Q: The target is FAD assembly factor SdhE from Robiginitomaculum sp.: MPEIEKAKRIKKLMHRSGYRGFKEVDLILGGFAKAHAAELSETEFSQFETLLEEKDHDIFDWITGAQPTPSEFDTPLFSKLCSFTPDILK

The starting binder is a nanobody: DVQLVESGGGLVQAGGSLRLSCAASGFTGRDVLMYWGRQAPGKGREWVSGINYDGSYTAYASSVKGRFTISRDNAKNTLYLQMNNLKPEDTALYYCVKVVRIRPPSTGVERLRAYWGQGTQVTVSS

This is the structural model for those sequences.
Amino acid sequence: MPEIEKAKRIKKLMHRSGYRGFKEVDLILGGFAKAHAAELSETEFSQFETLLEEKDHDIFDWITGAQPTPSEFDTPLFSKLCSFTPDILK
Amino acid sequence: DVQLVESGGGLVQAGGSLRLSCAASGFTGRDVLMYWGRQAPGKGREWVSGINYDGSYTAYASSVKGRFTISRDNAKNTLYLQMNNLKPEDTALYYCVKVVRIRPPSTGVERLRAYWGQGTQVTVSS
């Protein structure tokens, strides 16, 4: 991915992750994106982009184990996300 | 056994006030945050307000900002929601959620775990 194009994707990812309206999901997803987006592989980045299309309450249920994670989203990226605690929640 | 028990709901006239409580007990793991959600009949869950473990961070949905105040008393393990200037659109089942950080023995890797209460009904009549 060209560096200029990746920078634009990162900026969009940051916005979509942090401004969803469910604040705890915003903090988790936005914090993870801020901490890791630049170092994600293309596969991981695409997996994150696809996850962000899902509803906030569904994502939260999966991250917190309230519902089983669909196999589509049960990836190494998602495992990293589940282990992440944003600084403001530490 | 972990337990979250909400109380303080009821029927109230528009413009009125209610104070919700959520008593937490039996939790292990590191306290991260608590929040209030609500669900109106036939609608999806809506996040209302959240507070971190020591109360240094609070946040509100735009629909309730300025009218609702979240607080916690860690000595009593209780979360509160003071709801003022209530409107019919605030009618919902209000539930509290507690998020802790745990280390499952099966993986040894820390993760977030959320627990839900059963909820308390708030009905605002016009």

Where do they meet?

A: Numbering each chain sequentially, binder Leu33, Tyr35, Trp47, Ala114 and Trp116 cover a largely helical surface including target Phe22, Glu24, Phe60 and Leu89. Binder Arg45 forms a salt bridge with target Asp61. All structures and binding outcomes here are computed, not measured. Each mutant is compared with the template, the best design so far.

Q: Binder Leu33 in CDR1 rests on target Glu24 and Leu89; in CDR3, Val109 grazes target Ser83 and Arg111 hydrogen-bonds to target Ile63's backbone. Should I expect Leu33→Asn, Val109→Asp and Arg111→Gly to boost binding?

A: No, expect a steep decline, with no reliable pose. Losing both nonpolar packing and a hydrogen bond may explain it.

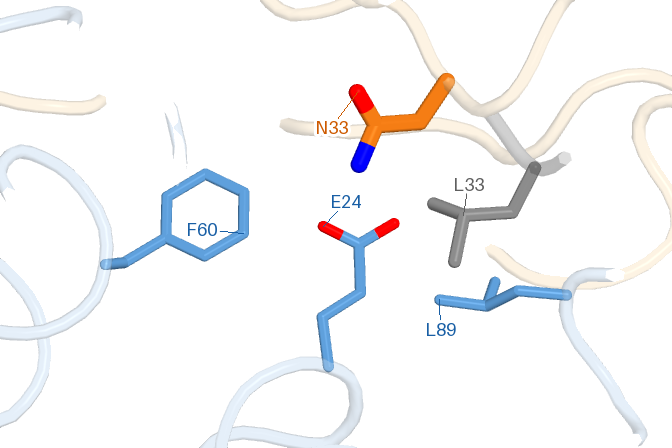
Leu33→Asn near target Glu24, Phe60 and Leu89, with old side chains gray, new ones orange and target residues blue. Each close-up shows one of several predicted models, with close polar atoms joined by dashes; only those that persist from model to model count as bonds in the text.

Q: Tyr53 in CDR2 lies against target Lys90, and Arg113 in CDR3 brushes target Thr64. Do Tyr53→Asn and Arg113→Gly weaken predicted binding?

A: No, it is about unchanged. Both replacements only skim those partners, suggesting neither original side chain is essential.

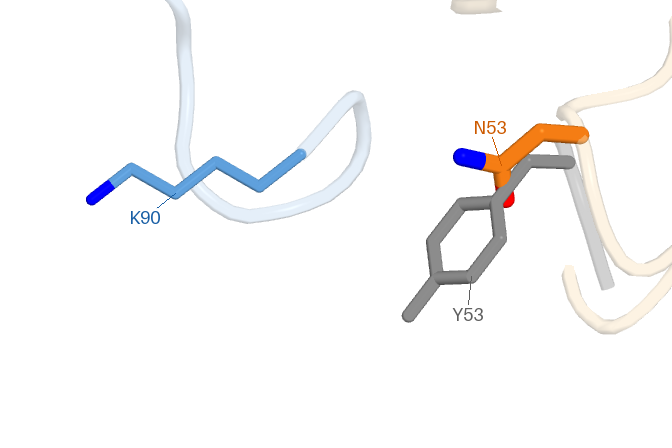
Tyr53→Asn near target Lys90.

Q: In CDR1, Arg30 grazes target Lys90, Leu33 meets target Glu24 and Leu89, and Tyr35 contacts target Phe22 and Phe60. Where does Arg30→His, Leu33→Ala, Tyr35→Phe stand?

A: Behind the template in the predictions, with an uncertain pose. Alanine may leave a gap beside target Leu89.

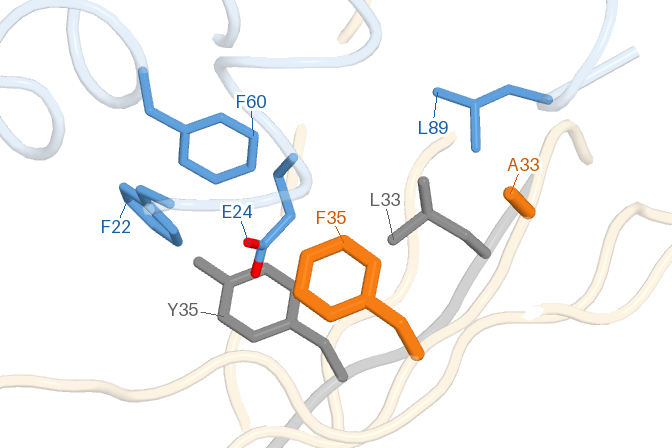
Tyr35→Phe and Leu33→Ala near target Phe22, Glu24, Phe60 and Leu89.

Q: Gly50 in CDR2 skims target Glu24, which Leu33 also touches, while Arg111 bonds to target Ile63. After Leu33→Asp, Gly50→Asn and Arg111→Val, is binding more or less avid?

A: Much less avid, the modelling suggests, and no dependable pose emerges. Asp33 could repel target Glu24, and valine cannot make arginine's side-chain hydrogen bond.

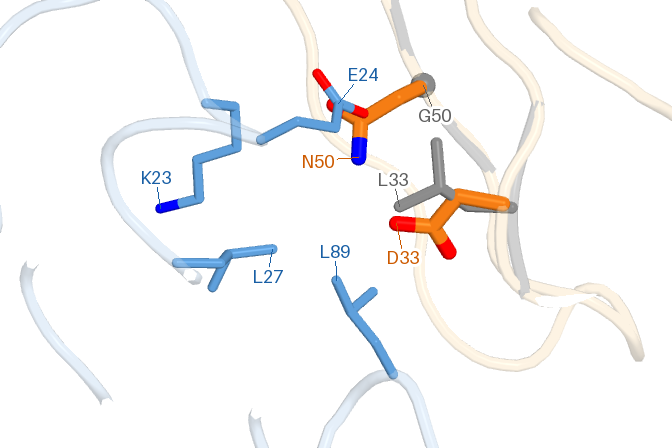
Leu33→Asp and Gly50→Asn near target Lys23, Glu24, Leu27 and Leu89, overlaid on the template's pose.

Q: Should I expect a boost from Leu33→Gln, against target Glu24 and Leu89, with Val109→Leu, at the edge of target Ser83?

A: No, expect a large drop and an unsettled pose. Position 33 probably needs nonpolar bulk, though it has not changed alone.

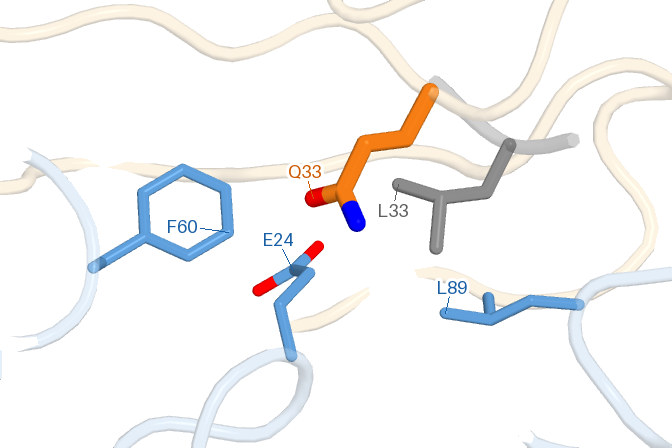
Leu33→Gln near target Glu24, Phe60 and Leu89.

Q: Take Leu33, on target Glu24 and Leu89, and Tyr35, on target Phe22 and Phe60. Do Leu33→Phe and Tyr35→Phe make a weaker binder?

A: No, a stronger one is predicted, and it becomes the template. Phe33 keeps leucine's contacts and reaches target Phe60, while Phe35 keeps both aromatic partners. The pair plausibly fills this hydrophobic patch better.

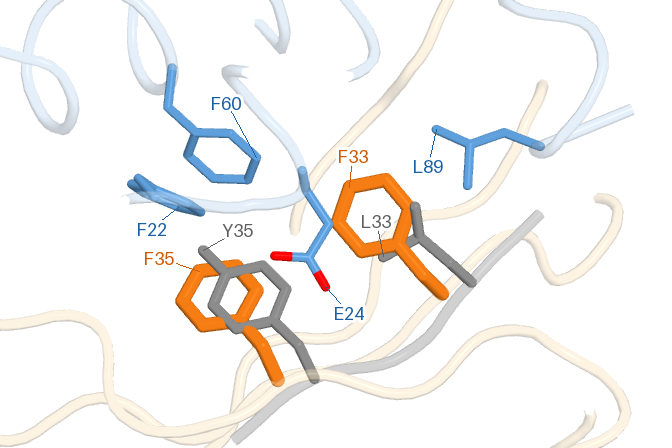
Leu33→Phe and Tyr35→Phe near target Phe22, Glu24, Phe60 and Leu89.

Q: Asn52 in CDR2 brushes target Ile88. In CDR3, Leu112 skims target Ile28, Ile63, Thr64 and Cys82, and Ala114 sits against target Phe60 and Thr64. Where does Asn52→Asp, Leu112→Phe, Ala114→Asp stand?

A: Far behind, by prediction, without a trustworthy pose. Burying a charge against target Phe60 is one likely cost.

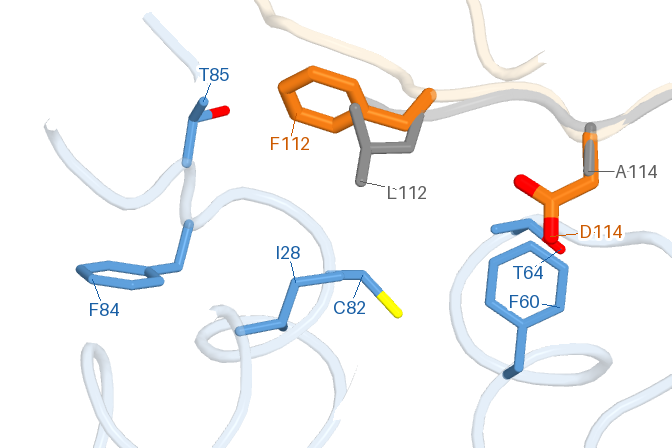
Leu112→Phe and Ala114→Asp near target Ile28, Phe60, Thr64 and Cys82, overlaid on the template's pose.

Q: Ile51 in CDR2 hardly reaches target Glu24, whereas Ala114 contacts target Phe60 and Thr64. After Ile51→Val and Ala114→Ile, is binding more or less avid?

A: Far less avid, the predictions suggest, and the pose is uncertain. Branched isoleucine may not fit where alanine does.

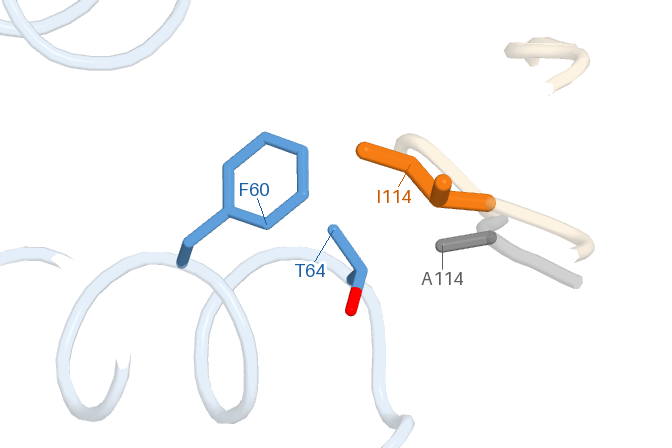
Ala114→Ile near target Phe60 and Thr64.

Q: Asn52 and Tyr53 now only graze target Ile88 and Lys90, respectively. Should I expect Asn52→Thr and Tyr53→Glu to help?

A: No, expect no real change. Neither replacement holds a steady contact, so glutamate apparently finds no lasting salt bridge with target Lys90.

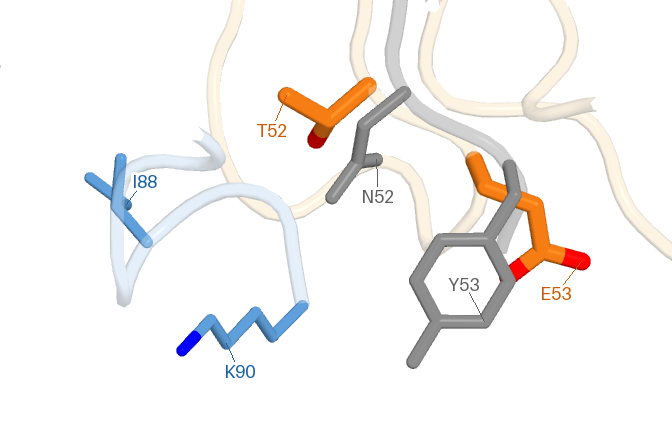
Asn52→Thr and Tyr53→Glu near target Ile88 and Lys90.

Q: Gly50 skims target Glu24. Tyr57 in CDR2 lies on target Lys23, Leu27 and Ile88, hydrogen-bonding to the lysine. Do Gly50→Pro and Tyr57→Trp weaken binding?

A: No, predicted binding holds about level. Pro50 meets target Glu24, and Trp57 keeps the packing without the hydrogen bond. CDR3 gains bonds to target Ser83 while binder Trp47 loses target Glu24, so the changes may cancel.

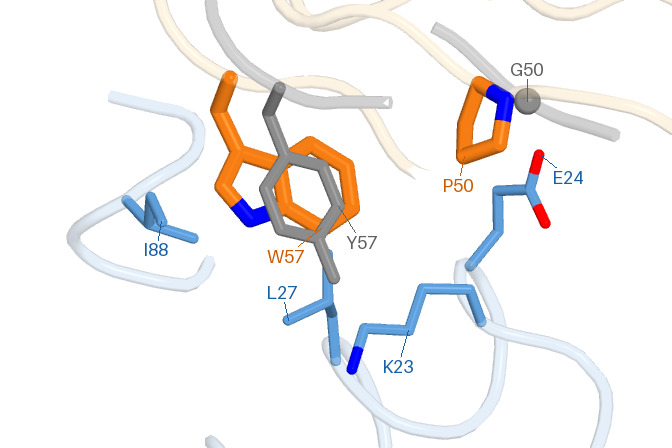
Tyr57→Trp and Gly50→Pro near target Lys23, Glu24, Leu27 and Ile88.

Q: Gly50 borders target Glu24. In CDR3, Arg101 grazes target Thr85, Leu89 and Lys90, and Glu110 grazes target Cys82 and Ser83. Where does Gly50→Lys, Arg101→Phe, Glu110→Gln stand?

A: Far behind in the modelling, with no convincing pose. Such light original contacts do not explain why.

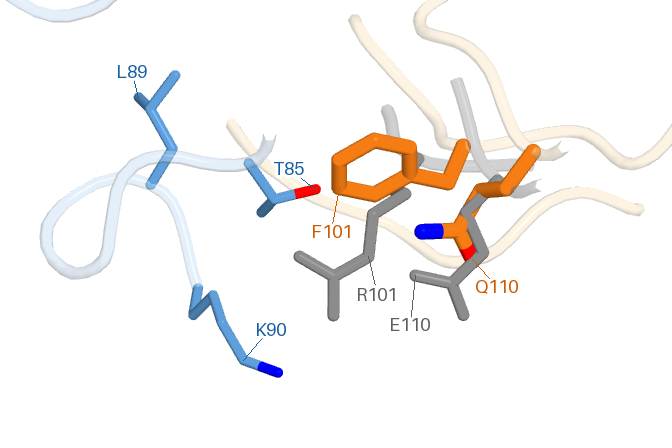
Arg101→Phe and Glu110→Gln near target Thr85, Leu89 and Lys90.

Q: Gly55 in CDR2 has no steady target contact. After Gly55→Arg, is binding more or less avid?

A: Much more avid, the predictions say, making this the template. Arg55 has no steady contact either, but binder Asn52 now hydrogen-bonds to target Ile88's backbone, and Tyr57 packs against and bonds to target Glu24. The effect looks indirect, perhaps a reshaping of CDR2.

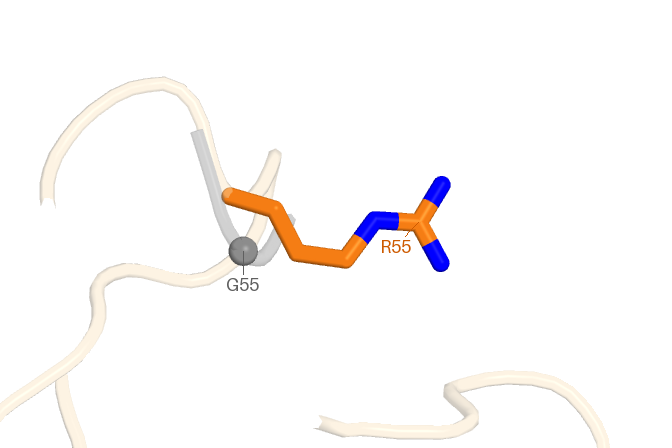
Gly55→Arg, with no target residue close enough to draw.

Q: Phe35 contacts target Phe22 and Phe60; Tyr57 now covers target Glu24, Leu27, Ile88 and Leu89. Should I expect Phe35→Leu and Tyr57→Arg to boost binding?

A: No, expect a sharp decline and no reliable pose. Arginine may be a poor substitute for a ring on that mostly nonpolar surface.

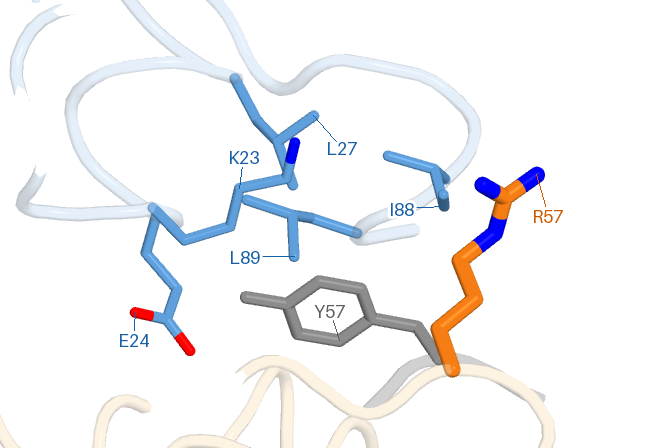
Tyr57→Arg near target Lys23, Glu24, Leu27, Ile88 and Leu89, overlaid on the template's pose.

Q: Phe35 sits against the target's two phenylalanines, and Leu112 skims target Ile28, Ile63, Thr64 and Cys82. Do Phe35→Tyr and Leu112→Glu make a weaker binder?

A: Yes, a far weaker one is predicted, its pose unresolved. The starting design accommodates Tyr35, so suspicion falls more on a charge beside the target's isoleucines.

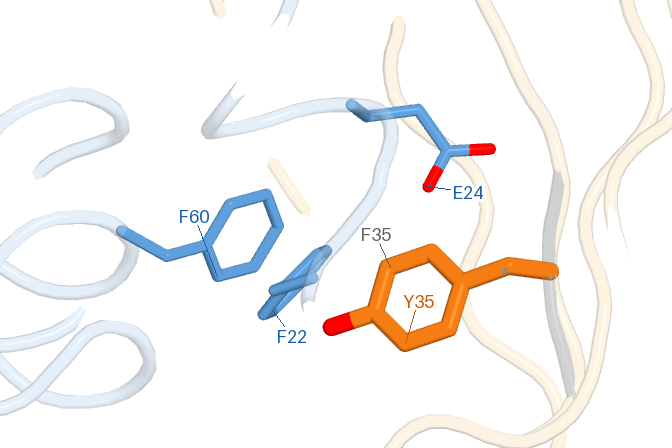
Phe35→Tyr near target Phe22, Glu24 and Phe60, overlaid on the template's pose.

Q: Gly50 and Ile51 lightly touch target Glu24, as Leu112 does those isoleucines. Where does Gly50→Leu, Ile51→Val, Leu112→Phe stand?

A: About level, by prediction. Leu50 meets target Lys23, Glu24 and Leu27, Val51 has no steady contact, and Phe112 settles on target Ile28, Ile63 and Thr64. Binder Phe33 loses target Phe60 and Phe35 loses target Phe22, perhaps offsetting the gains. Tolerance of Val51 and Phe112 here casts suspicion on position 114 in their earlier mutants.

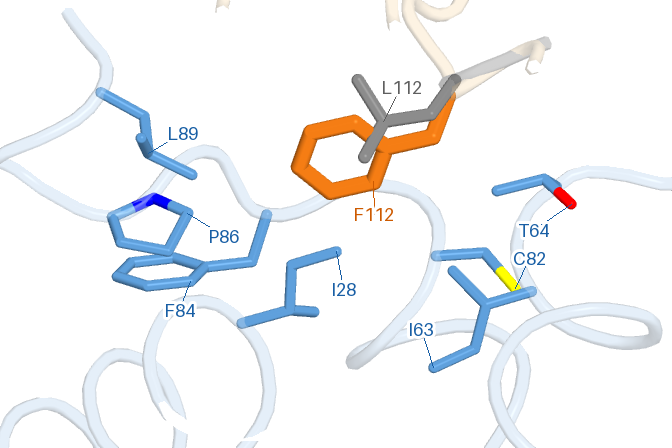
Leu112→Phe near target Ile28, Ile63, Thr64 and Cys82.

Q: Val99 in CDR3 rests on target Phe60, and Leu112 borders target Ile28 and Ile63. After Val99→Leu and Leu112→Ser, is binding more or less avid?

A: Far less avid, it seems from the modelling. Leu99 keeps target Phe60, but Ser112 no longer reaches target Ile28. Binder Phe33 loses target Phe60, and Tyr57 loses target Glu24. Crowding at 99 or lost nonpolar bulk at 112 could be responsible.

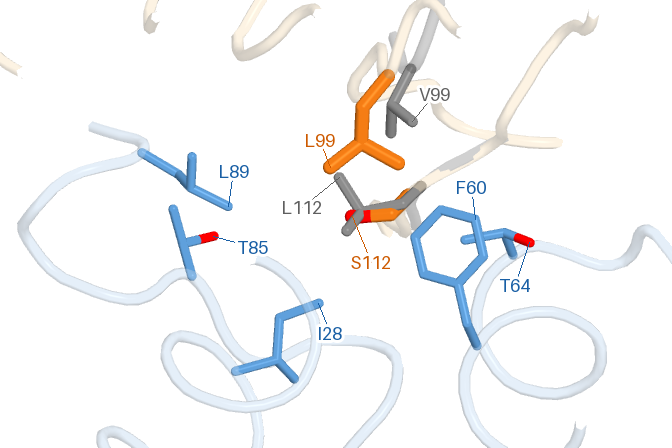
Leu112→Ser and Val99→Leu near target Ile28, Phe60, Thr64 and Leu89.

Q: Phe35 touches target Phe22 and Phe60, while Val100 and Ile102 in CDR3 have no steady contacts. Should I expect Phe35→Ile, Val100→Asp and Ile102→Val to boost binding?

A: Yes, a boost is likely, and this becomes the template. Ile35 keeps only target Phe22, and Asp100 and Val102 remain without steady partners. Binder Asn52 gains target Leu89, Leu112 packs against target Ile63, and Glu110's backbone bonds to target Ser83. The loops may seat better, but no single mutation can be credited.

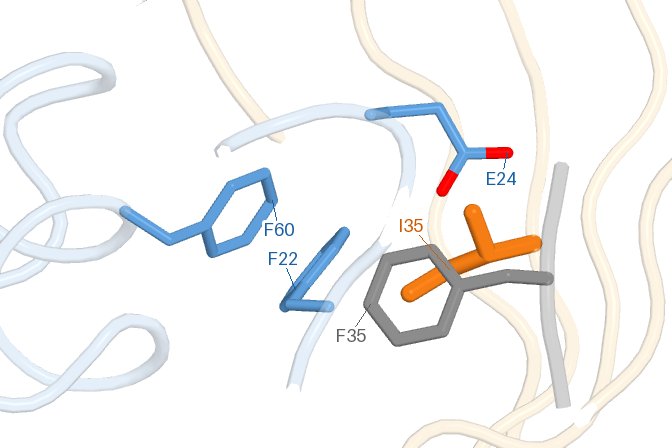
Phe35→Ile near target Phe22, Glu24 and Phe60.

Q: Ala114 still sits against target Phe60 and Thr64. Does Ala114→Leu alone make a weaker binder?

A: Yes, much weaker in the predictions. Leu114 keeps both partners, but binder Ile35 shifts from target Phe22 to Glu24 and Phe60, and Arg45 loses its packing against target His57. The extra bulk probably nudges the binder out of place.

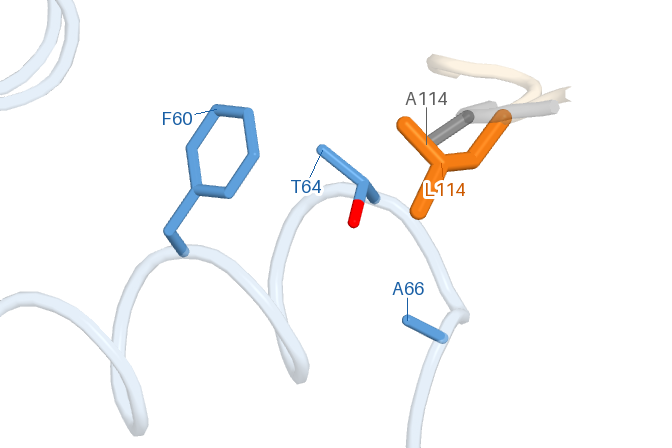
Ala114→Leu near target Phe60, Thr64 and Ala66.

Q: Arg111 bonds to target Ile63's backbone and touches target Cys82; Leu112 lies on that isoleucine and shares a backbone hydrogen bond with the cysteine. Where does Arg111→Tyr, Leu112→Lys stand?

A: Far behind, by prediction, with no dependable pose. It likely sacrifices arginine's bond and puts a charge on a nonpolar surface.

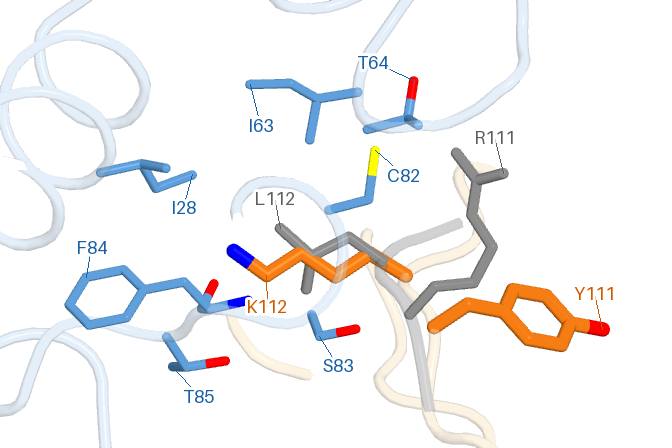
Leu112→Lys and Arg111→Tyr near target Ile28, Ile63, Thr64 and Cys82, overlaid on the template's pose.

Q: Which design is best overall?

A: The one carrying Leu33→Phe, Tyr35→Ile, Gly55→Arg, Val100→Asp and Ile102→Val. It is predicted to bind far better than the start, with a confidently modelled interface: DVQLVESGGGLVQAGGSLRLSCAASGFTGRDVFMIWGRQAPGKGREWVSGINYDRSYTAYASSVKGRFTISRDNAKNTLYLQMNNLKPEDTALYYCVKVDRVRPPSTGVERLRAYWGQGTQVTVSS

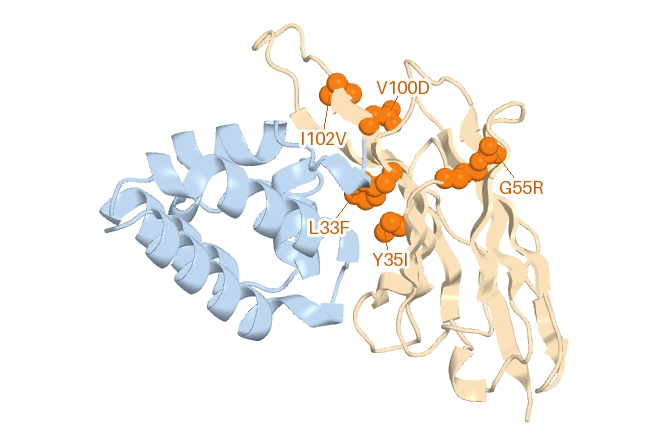
The final complex, with the target pale blue, the binder pale orange and side chains that differ from the start as orange spheres.

Q: What does this target want from a binder?

A: The predictions favor nonpolar packing around target Phe22, Phe60 and Leu89, supplied by binder Phe33, Ile35, Val97, Val99 and Trp116, with a small alanine at 114. They favor aromatics at 47 and 57 around target Lys23 and Glu24, and leucine or phenylalanine at 112 beside target Ile63. Arg45 and Arg111 provide polar anchors to target Asp61 and the Ile63 backbone, while Arg55 appears to help indirectly. Position 53 looks permissive.

They disfavor anything larger than alanine at 114. Small or polar residues at 33, polar or charged ones at 112, and replacing Arg111 also look best avoided, though that evidence comes only from combined mutations.